The target was the DRBM domain of ribonuclease 3 from Leifsonia xyli subsp. xyli: DPKTSLQEAAAHHGAGQPVYTVINTGPDHSKTFHATVDVGGLVTASGEGTSKKQAEMAAALSAWTALTN

The starting antibody Fv, numbered sequentially along each chain, was: VH: QVQLVQSGAEVKKPGSSVKVSCKASGYTSDEYRYSWVRQAPGQGLEYLGYIIPIQDYANYNDKFKGRVTITADKSTSTAYMELSSLRSEDTAVYYCARNDHDGGISTINVWGQGTMVTVSS VL: DVVMTQSPLSLPVTLGQPASISCRSSQSLLLGNGLTLLYWFQQRPGQSPRRLIYKVSNRDSGVPDRFSGSGSGTDFTLKISRVEAEDVGVYYCMQGAHFPLTFGQGTKLEIK

Predicted structure:
Amino acid sequence: DPKTSLQEAAAHHGAGQPVYTVINTGPDHSKTFHATVDVGGLVTASGEGTSKKQAEMAAALSAWTALTN
Amino acid sequence: QVQLVQSGAEVKKPGSSVKVSCKASGYTSDEYRYSWVRQAPGQGLEYLGYIIPIQDYANYNDKFKGRVTITADKSTSTAYMELSSLRSEDTAVYYCARNDHDGGISTINVWGQGTMVTVSS
Amino acid sequence: DVVMTQSPLSLPVTLGQPASISCRSSQSLLLGNGLTLLYWFQQRPGQSPRRLIYKVSNRDSGVPDRFSGSGSGTDFTLKISRVEAEDVGVYYCMQGAHFPLTFGQGTKLEIK
């Protein structure tokens, strides 16, 4: 789970919990969700998906990759 | 390129609050972050915290939690730092700085001119 | 908090001679993506800080090539190959890998 993995990596870097912001665009029946995650001002990443959760997981994976290998 | 222009010097009494502004001009984007750093006379640099204006999200160095508030007004490209319950050891030059973005890494680059805040009886 | 330790704190240098400033961190500044988040700032007398070097060894735009950075892990160095009068000021290392961001104590460079 990218969100859980990111939370662990963030703690290792002293950053506390990652903070997600999600917006959506598009017509009501076909929304695209855009998530941004901030990790203690150290790393920011974004992701997209067809749901809030999917967008957040994509953003979390991107941020986790920057912090870890 | 971007310039950060801060509000003028302030003289404050112990126990009061100060609010310093930082206006960005030139090339700007809502995606940038603004950090606040202070420097007591003859001393080094101390990080206070940051704000992400588009997300209206700020986070603070634990040393200053409860006393510092960082806000932003996207419509005027201006960030603010307010420090409350001032003491003489809060006397310092307060800098705003803007972070650049490089592959998801955000770090301090451009600095404002600084705002001297003097706390004395 | 990650402690950044600079050496020396005072650095008198003869004009035209080289200068070297050491910075050590209490924790590794290496991220999993292979980047090392160590930065150098210059503060000339009466001015705000200016970033010189980002991510260990990359010079910012407009920074003379007499400035170079090196290091890895927890040990880093800023070098000035030939000190000029305009280099007078205080130099700070800063780490960007751990929150909160922290700076070294500063190294005051003076022409003797």

All structures and outcomes here were computed by a predictive model rather than measured, and real binding may differ.

The first mutant combined heavy Tyr50→Trp and light Asn33→His. The tyrosine had hydrogen-bonded to target Asp38 and the Gly41 backbone while lying against Gly40 and Gly41; the asparagine had touched target Ala66. Predicted binding was weaker, and the starting antibody remained the working design. No reliable pose emerged, but tryptophan's bulk and lack of a hydroxyl may have suited this site poorly.

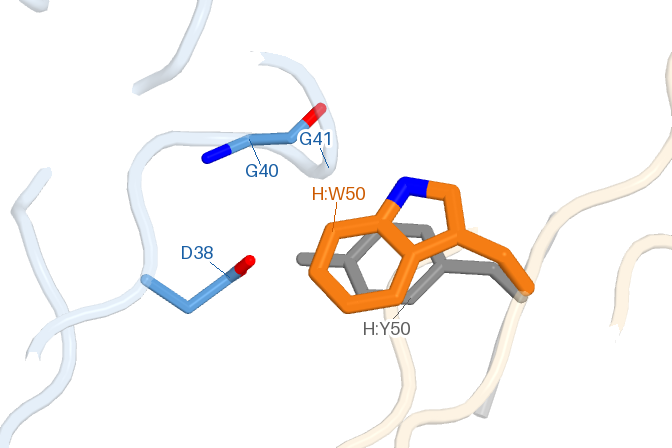
Heavy Tyr50→Trp overlaid on the earlier pose by target Asp38, Gly40 and Gly41, with the old side chain gray, the new orange and the target blue. Dashes in these pictures mark polar contacts in a single prediction; the description keeps to bonds found in a majority of the models.

Light Gly96→Ala and His98→Ser changed CDR-L3 residues that had grazed target Leu42 and rested on target His13, respectively. The pair was predicted to be deleterious. The complex could not be placed confidently, although serine plausibly offered His13 less surface than a ring had.

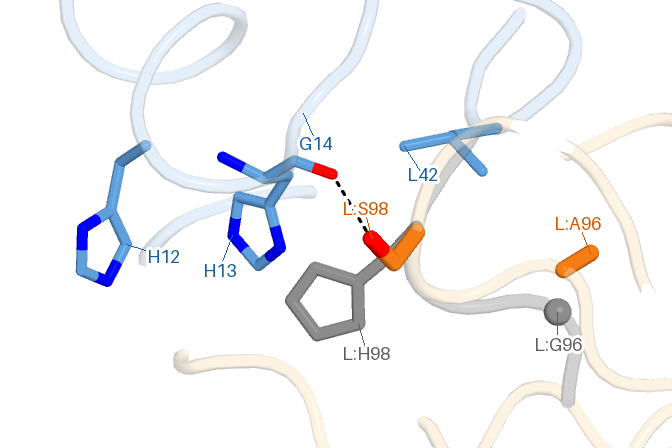
Light Gly96→Ala and His98→Ser near target His12, His13 and Leu42.

Heavy Gly104→Ala and light Gly32→Ser replaced glycines whose backbones had hydrogen-bonded to those of target Thr44 and Leu67, respectively. The modelled interaction got weaker. Without a dependable pose, neither substitution could be singled out as the cause.

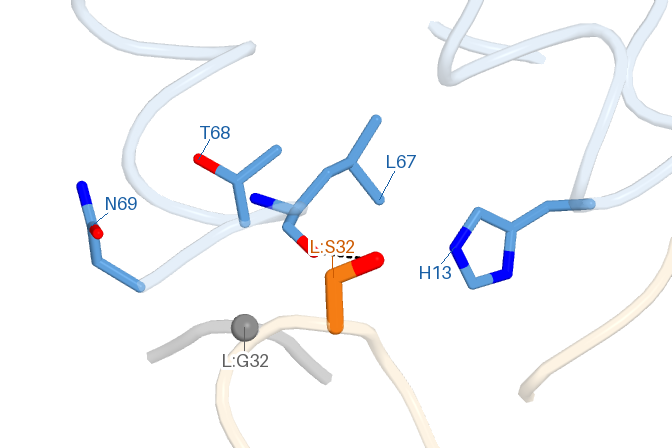
Light Gly32→Ser near target His13, Leu67, Thr68 and Asn69.

Heavy Tyr50→Thr removed the ring that had reached target Asp38, Gly40 and Gly41, while heavy Asn59→Ile altered a residue with no lasting contact. This mutant was expected to reduce affinity. Its geometry was uncertain, but threonine was probably too short to put its hydroxyl where tyrosine's had been.

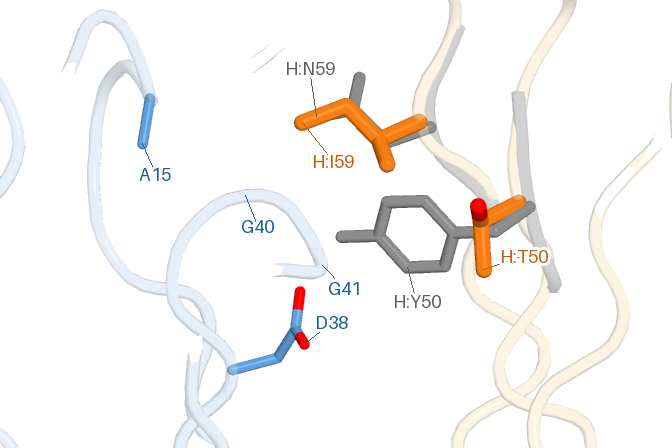
Heavy Tyr50→Thr and Asn59→Ile overlaid on the earlier pose by target Ala15, Asp38, Gly40 and Gly41.

Light Gly32→Glu came with light Phe99→Arg. The old residues had made backbone hydrogen bonds to target Leu67 and His13, respectively, and the phenylalanine had also touched target Ala15. Predicted binding weakened. No clear pose resulted; placing charges at these formerly uncharged contacts may have been costly.

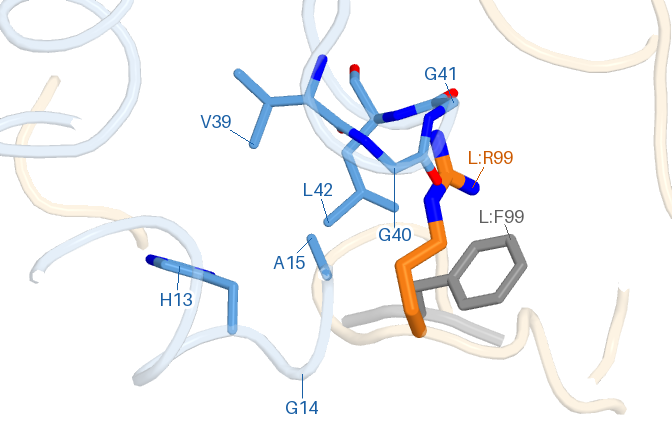
Light Phe99→Arg overlaid on the earlier pose by target His13, Ala15 and Leu42.

Heavy Gly104→Leu and Ser106→Val both lay in CDR-H3. The glycine had shared a backbone hydrogen bond with target Thr44, and the serine had only brushed target Gly41 and Leu42. The modelled interaction got much stronger, and this mutant became the working design.

Heavy Leu104 kept the backbone bond and added packing against target Ala45 and Ala66. Heavy Val106 lay along target Gly41 through Thr44, bonding backbone to backbone with Leu42, and heavy Arg33 gained contact with target Thr44. Valine favors an extended backbone and may have helped the loop pair with the target strand, while leucine covered nonpolar surface between strand and helix. Their separate contributions remained unknown.

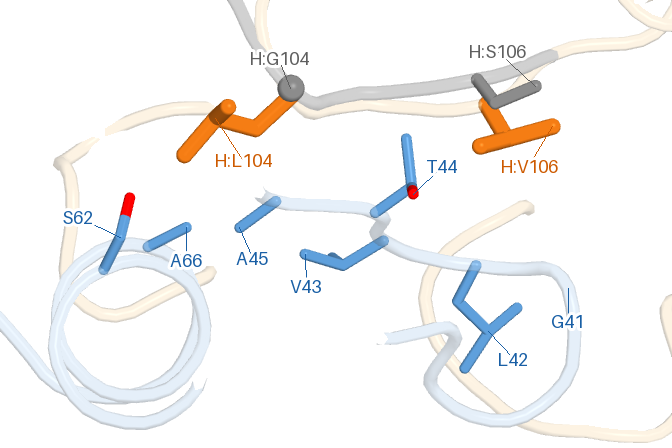
Heavy Gly104→Leu and Ser106→Val beside target Gly41 through Ala45, Ser62 and Ala66.

Heavy Tyr57→Met and light His98→Ser replaced rings that had leaned on target Val19 and His13, respectively. Predicted binding was far weaker than for the new working design. There was no trustworthy pose to inspect, but losing flat packing surfaces was a plausible cause.

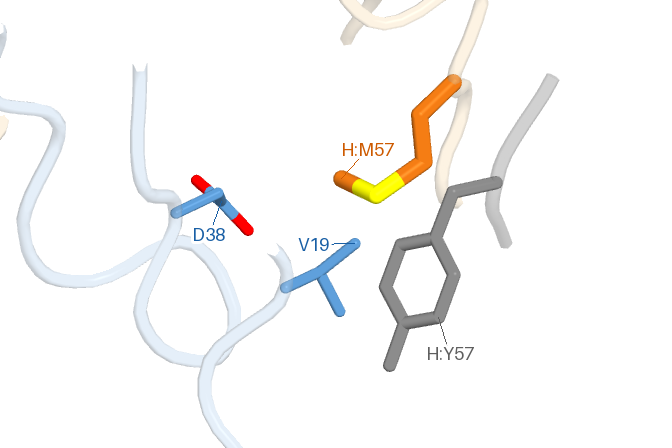
Heavy Tyr57→Met near target Val19 and Asp38.

Heavy Arg33→Leu was paired with heavy Leu104→Lys. The arginine had formed a salt bridge with target Asp38 and a hydrogen bond with Thr44; the leucine had covered target Ala45 and Ala66. The substitutions were expected to reduce affinity. Heavy Leu33 made no stable contact, while Lys104 kept its backbone bond and touched target Ser62 and Ala66. Light Asn33 also lost its backbone bond to target Ala66. Removing the charge partner of Asp38 probably contributed.

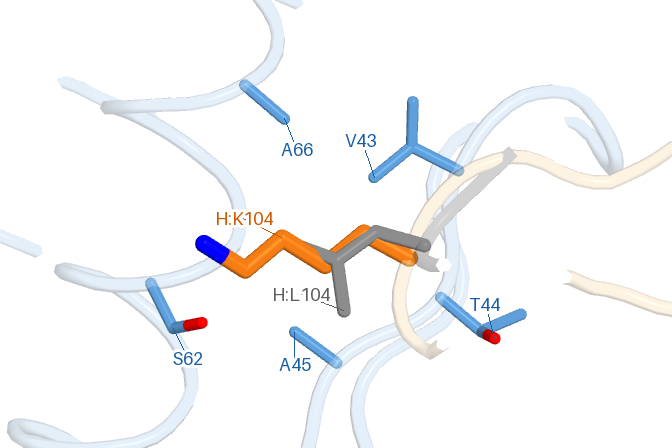
Heavy Leu104→Lys among target Thr44, Ala45, Ser62 and Ala66.

Heavy Tyr50→Phe removed the hydroxyl that had bonded to target Asp38 and Gly41, and heavy Leu104→Asn replaced the side chain covering target Ala45 and Ala66. The combination was predicted to be strongly deleterious. Phenylalanine retained the packing without the hydrogen bonds. Asparagine bonded to the target Thr44 backbone but left Ala45, and heavy Arg33 lost hold of Thr44. Both the hydroxyl and the nonpolar cover may therefore have mattered.

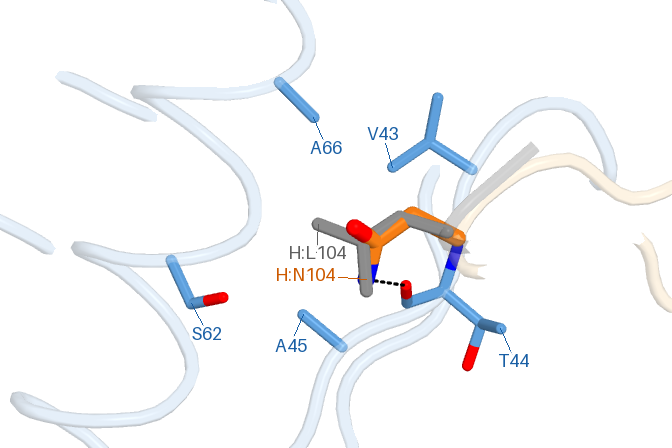
Heavy Leu104→Asn among target Thr44, Ala45, Ser62 and Ala66.

Light Asn33→Leu and His98→Glu changed an asparagine that had packed and backbone-bonded with target Ala66, and a histidine that had touched target His13. The modelled interaction got much weaker. Leucine touched target Thr65 and Ala66 without that bond, and glutamate still met His13. Despite some new contacts elsewhere, heavy Arg33 and Tyr50 lost their hydrogen bonds to target Thr44 and Asp38, respectively, suggesting a shift across the interface.

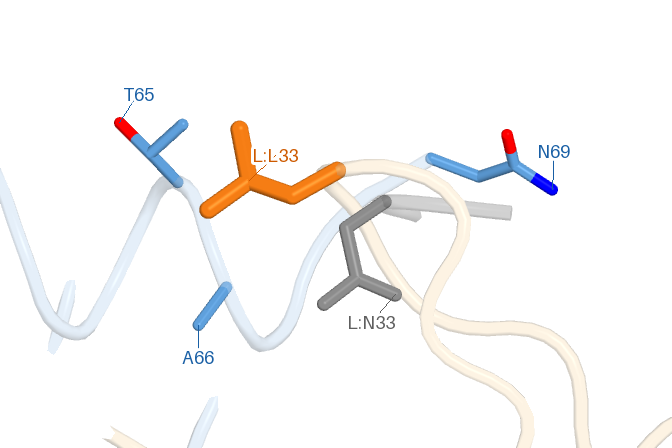
Light Asn33→Leu near target Thr65, Ala66 and Asn69.

Heavy Tyr50→Leu and Ile52→Arg altered neighbors of target Asp38, which the tyrosine had hydrogen-bonded and the isoleucine had pressed against. Predicted binding was much weaker. Leucine touched only target Gly41, arginine lay against target Thr44, and heavy Tyr57 gained contacts with target Asp38 and Gly40. These apparently could not replace the tyrosine's hydrogen bonds or the packing that heavy Arg33 lost at Thr44.

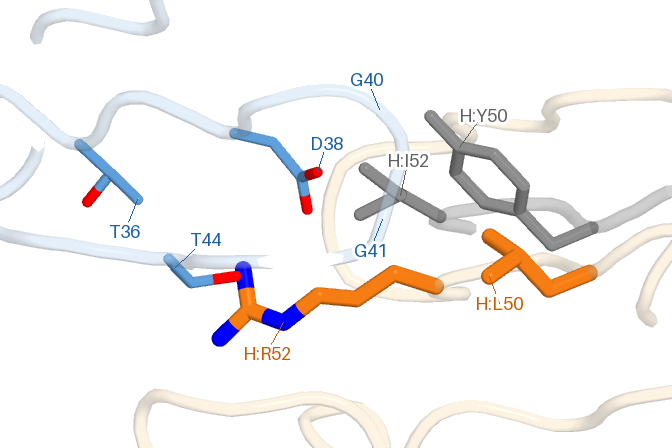
Heavy Tyr50→Leu and Ile52→Arg near target Asp38, Gly41 and Thr44.

Light Ala97→His and His98→Ile both concerned target His13, which the alanine had held through its backbone and the histidine through packing. The mutant was expected to reduce affinity sharply. Its pose was unresolved, so crowding at position 97 and loss of the ring at 98 were only possible explanations.

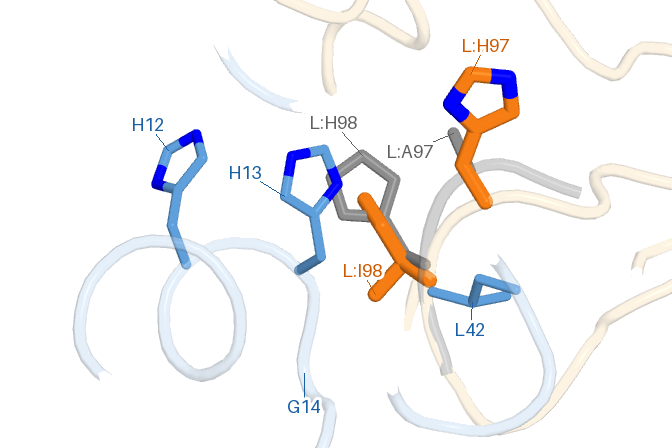
Light Ala97→His and His98→Ile overlaid on the earlier pose by target His12, His13 and Leu42.

Heavy Leu104→Arg and Val106→Arg replaced the residues that had lined target Gly41 through Ala45 and reached Ala66. The modelled interaction became far weaker. No convincing arrangement was found; long, charged side chains probably fitted this largely nonpolar surface badly.

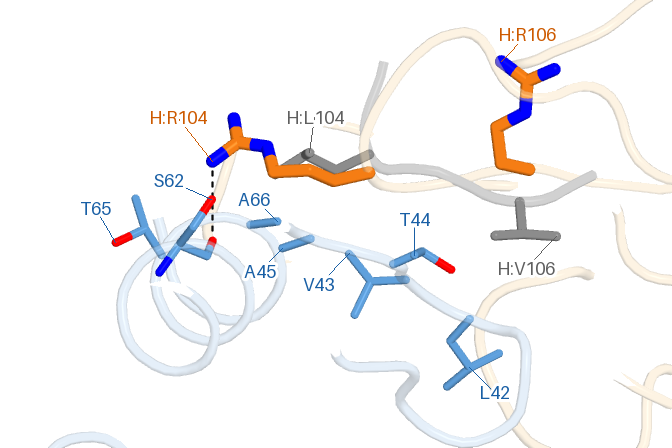
Heavy Leu104→Arg and Val106→Arg beside target Leu42 through Ala45 and Ala66.

Light His98→Tyr and Leu101→Arg changed the ring on target His13 and a leucine that had scarcely reached target Leu42. The pair was predicted to be beneficial and was carried into the working design. Tyrosine spanned target His12 and His13, while arginine packed against Leu42 and hydrogen-bonded to the target Gly41 backbone. The larger ring, arginine's reach to a backbone carbonyl, or both could have explained the gain.

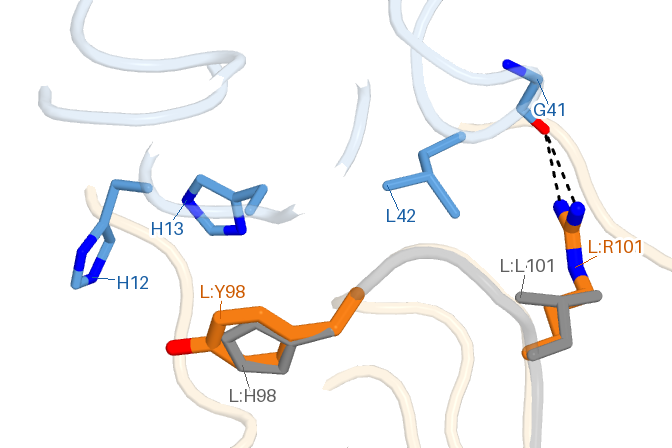
Light His98→Tyr and Leu101→Arg with target His12, His13, Gly41 and Leu42.

Light Asn33→Arg and Ala97→Ser replaced residues that had hydrogen-bonded to the target Ala66 backbone and to target His13, respectively. Predicted binding was weaker than for the updated working design. Serine preserved the His13 bond, but arginine bonded to target Thr65 instead of Ala66, and light Gly32 switched its backbone bond from target Leu67 to Ala66. The compact asparagine may have seated CDR-L1 better against the helix end.

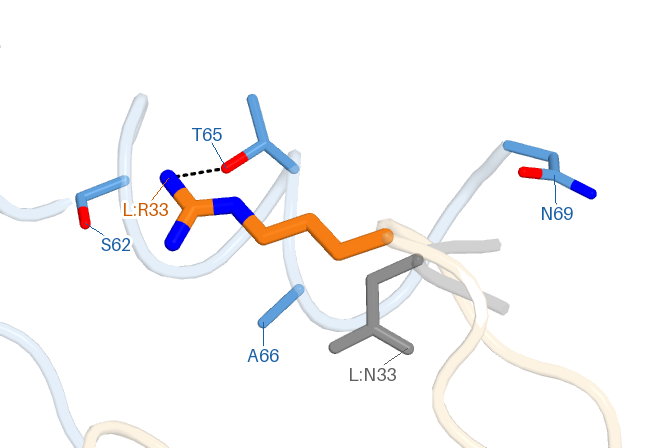
Light Asn33→Arg near target Ser62, Thr65, Ala66 and Asn69.

Heavy Tyr50→Arg accompanied light Phe99→Thr. The tyrosine had engaged target Asp38, Gly40 and Gly41, and the phenylalanine had backbone-bonded to target His13. A large reduction in affinity was expected. No pose was firm enough to show why, but a positive charge near Asp38 apparently could not make up for losing the rings.

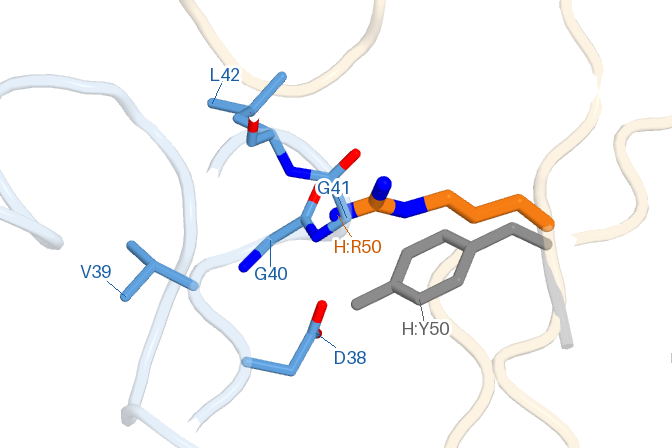
Heavy Tyr50→Arg overlaid on the earlier pose by target Asp38 through Leu42.

Heavy Tyr57→Ile and light Ala97→Ser changed a ring that had rested on target Val19 and a residue whose backbone had bonded to target His13. The mutant was predicted to be strongly deleterious. Both interactions persisted, so the contacts did not explain the loss.

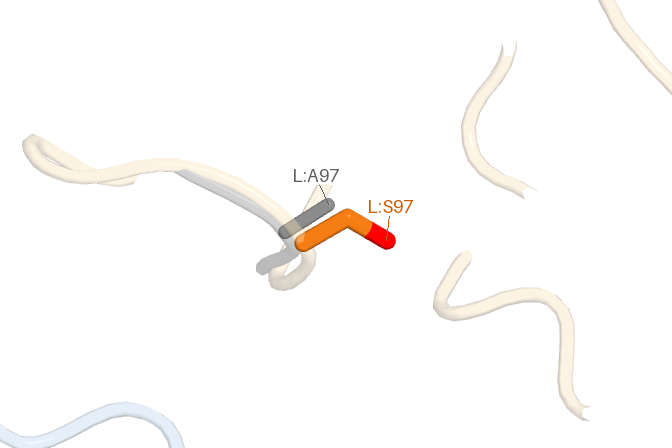
Light Ala97→Ser, with no target residue near enough to draw.

The best design overall carried heavy Gly104→Leu and Ser106→Val with light His98→Tyr and Leu101→Arg. Its interface was confidently modelled, and its predicted binding was far stronger than at the start.

Its sequence was: VH: QVQLVQSGAEVKKPGSSVKVSCKASGYTSDEYRYSWVRQAPGQGLEYLGYIIPIQDYANYNDKFKGRVTITADKSTSTAYMELSSLRSEDTAVYYCARNDHDGLIVTINVWGQGTMVTVSS VL: DVVMTQSPLSLPVTLGQPASISCRSSQSLLLGNGLTLLYWFQQRPGQSPRRLIYKVSNRDSGVPDRFSGSGSGTDFTLKISRVEAEDVGVYYCMQGAYFPRTFGQGTKLEIK

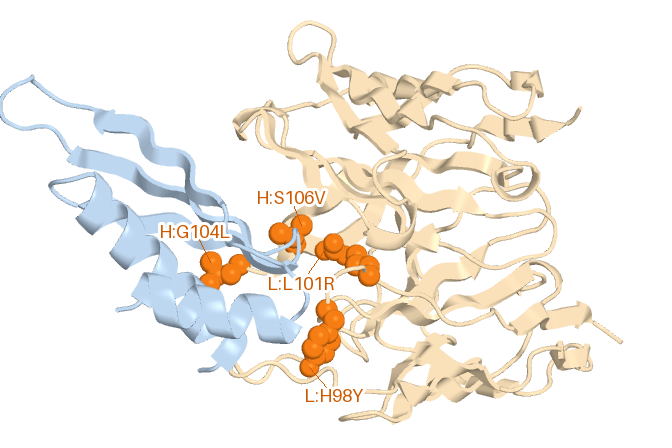
The whole final complex, with the target pale blue, the binder pale orange and side chains differing from the start as orange spheres.

For this target, the predictions favored a CDR-H3 that paired with the backbone of target Leu42 and Thr44 and carried nonpolar side chains, leucine at heavy 104 and valine at heavy 106. Around target Asp38, they favored arginine at heavy 33 for the salt bridge and tyrosine at heavy 50 for both its ring and its hydroxyl, supported by heavy Ile52 and by heavy Tyr57 on target Val19. In the light chain, they preferred an aromatic residue at 98 over target His12 and His13, together with arginine at 101 reaching target Gly41. Light Ala97 and Phe99 held target His13 through their backbones, while compact light Gly32 and Asn33 met the helix end at target Ala66 and Leu67.

The predictions disfavored mutants that replaced heavy Tyr50 or Tyr57, put polar or charged side chains in place of heavy Leu104 and Val106, removed the rings at light 98 or 99, or enlarged light 32, 33 or 97. Because every mutant carried a pair of substitutions, these preferences at single positions remained inferences.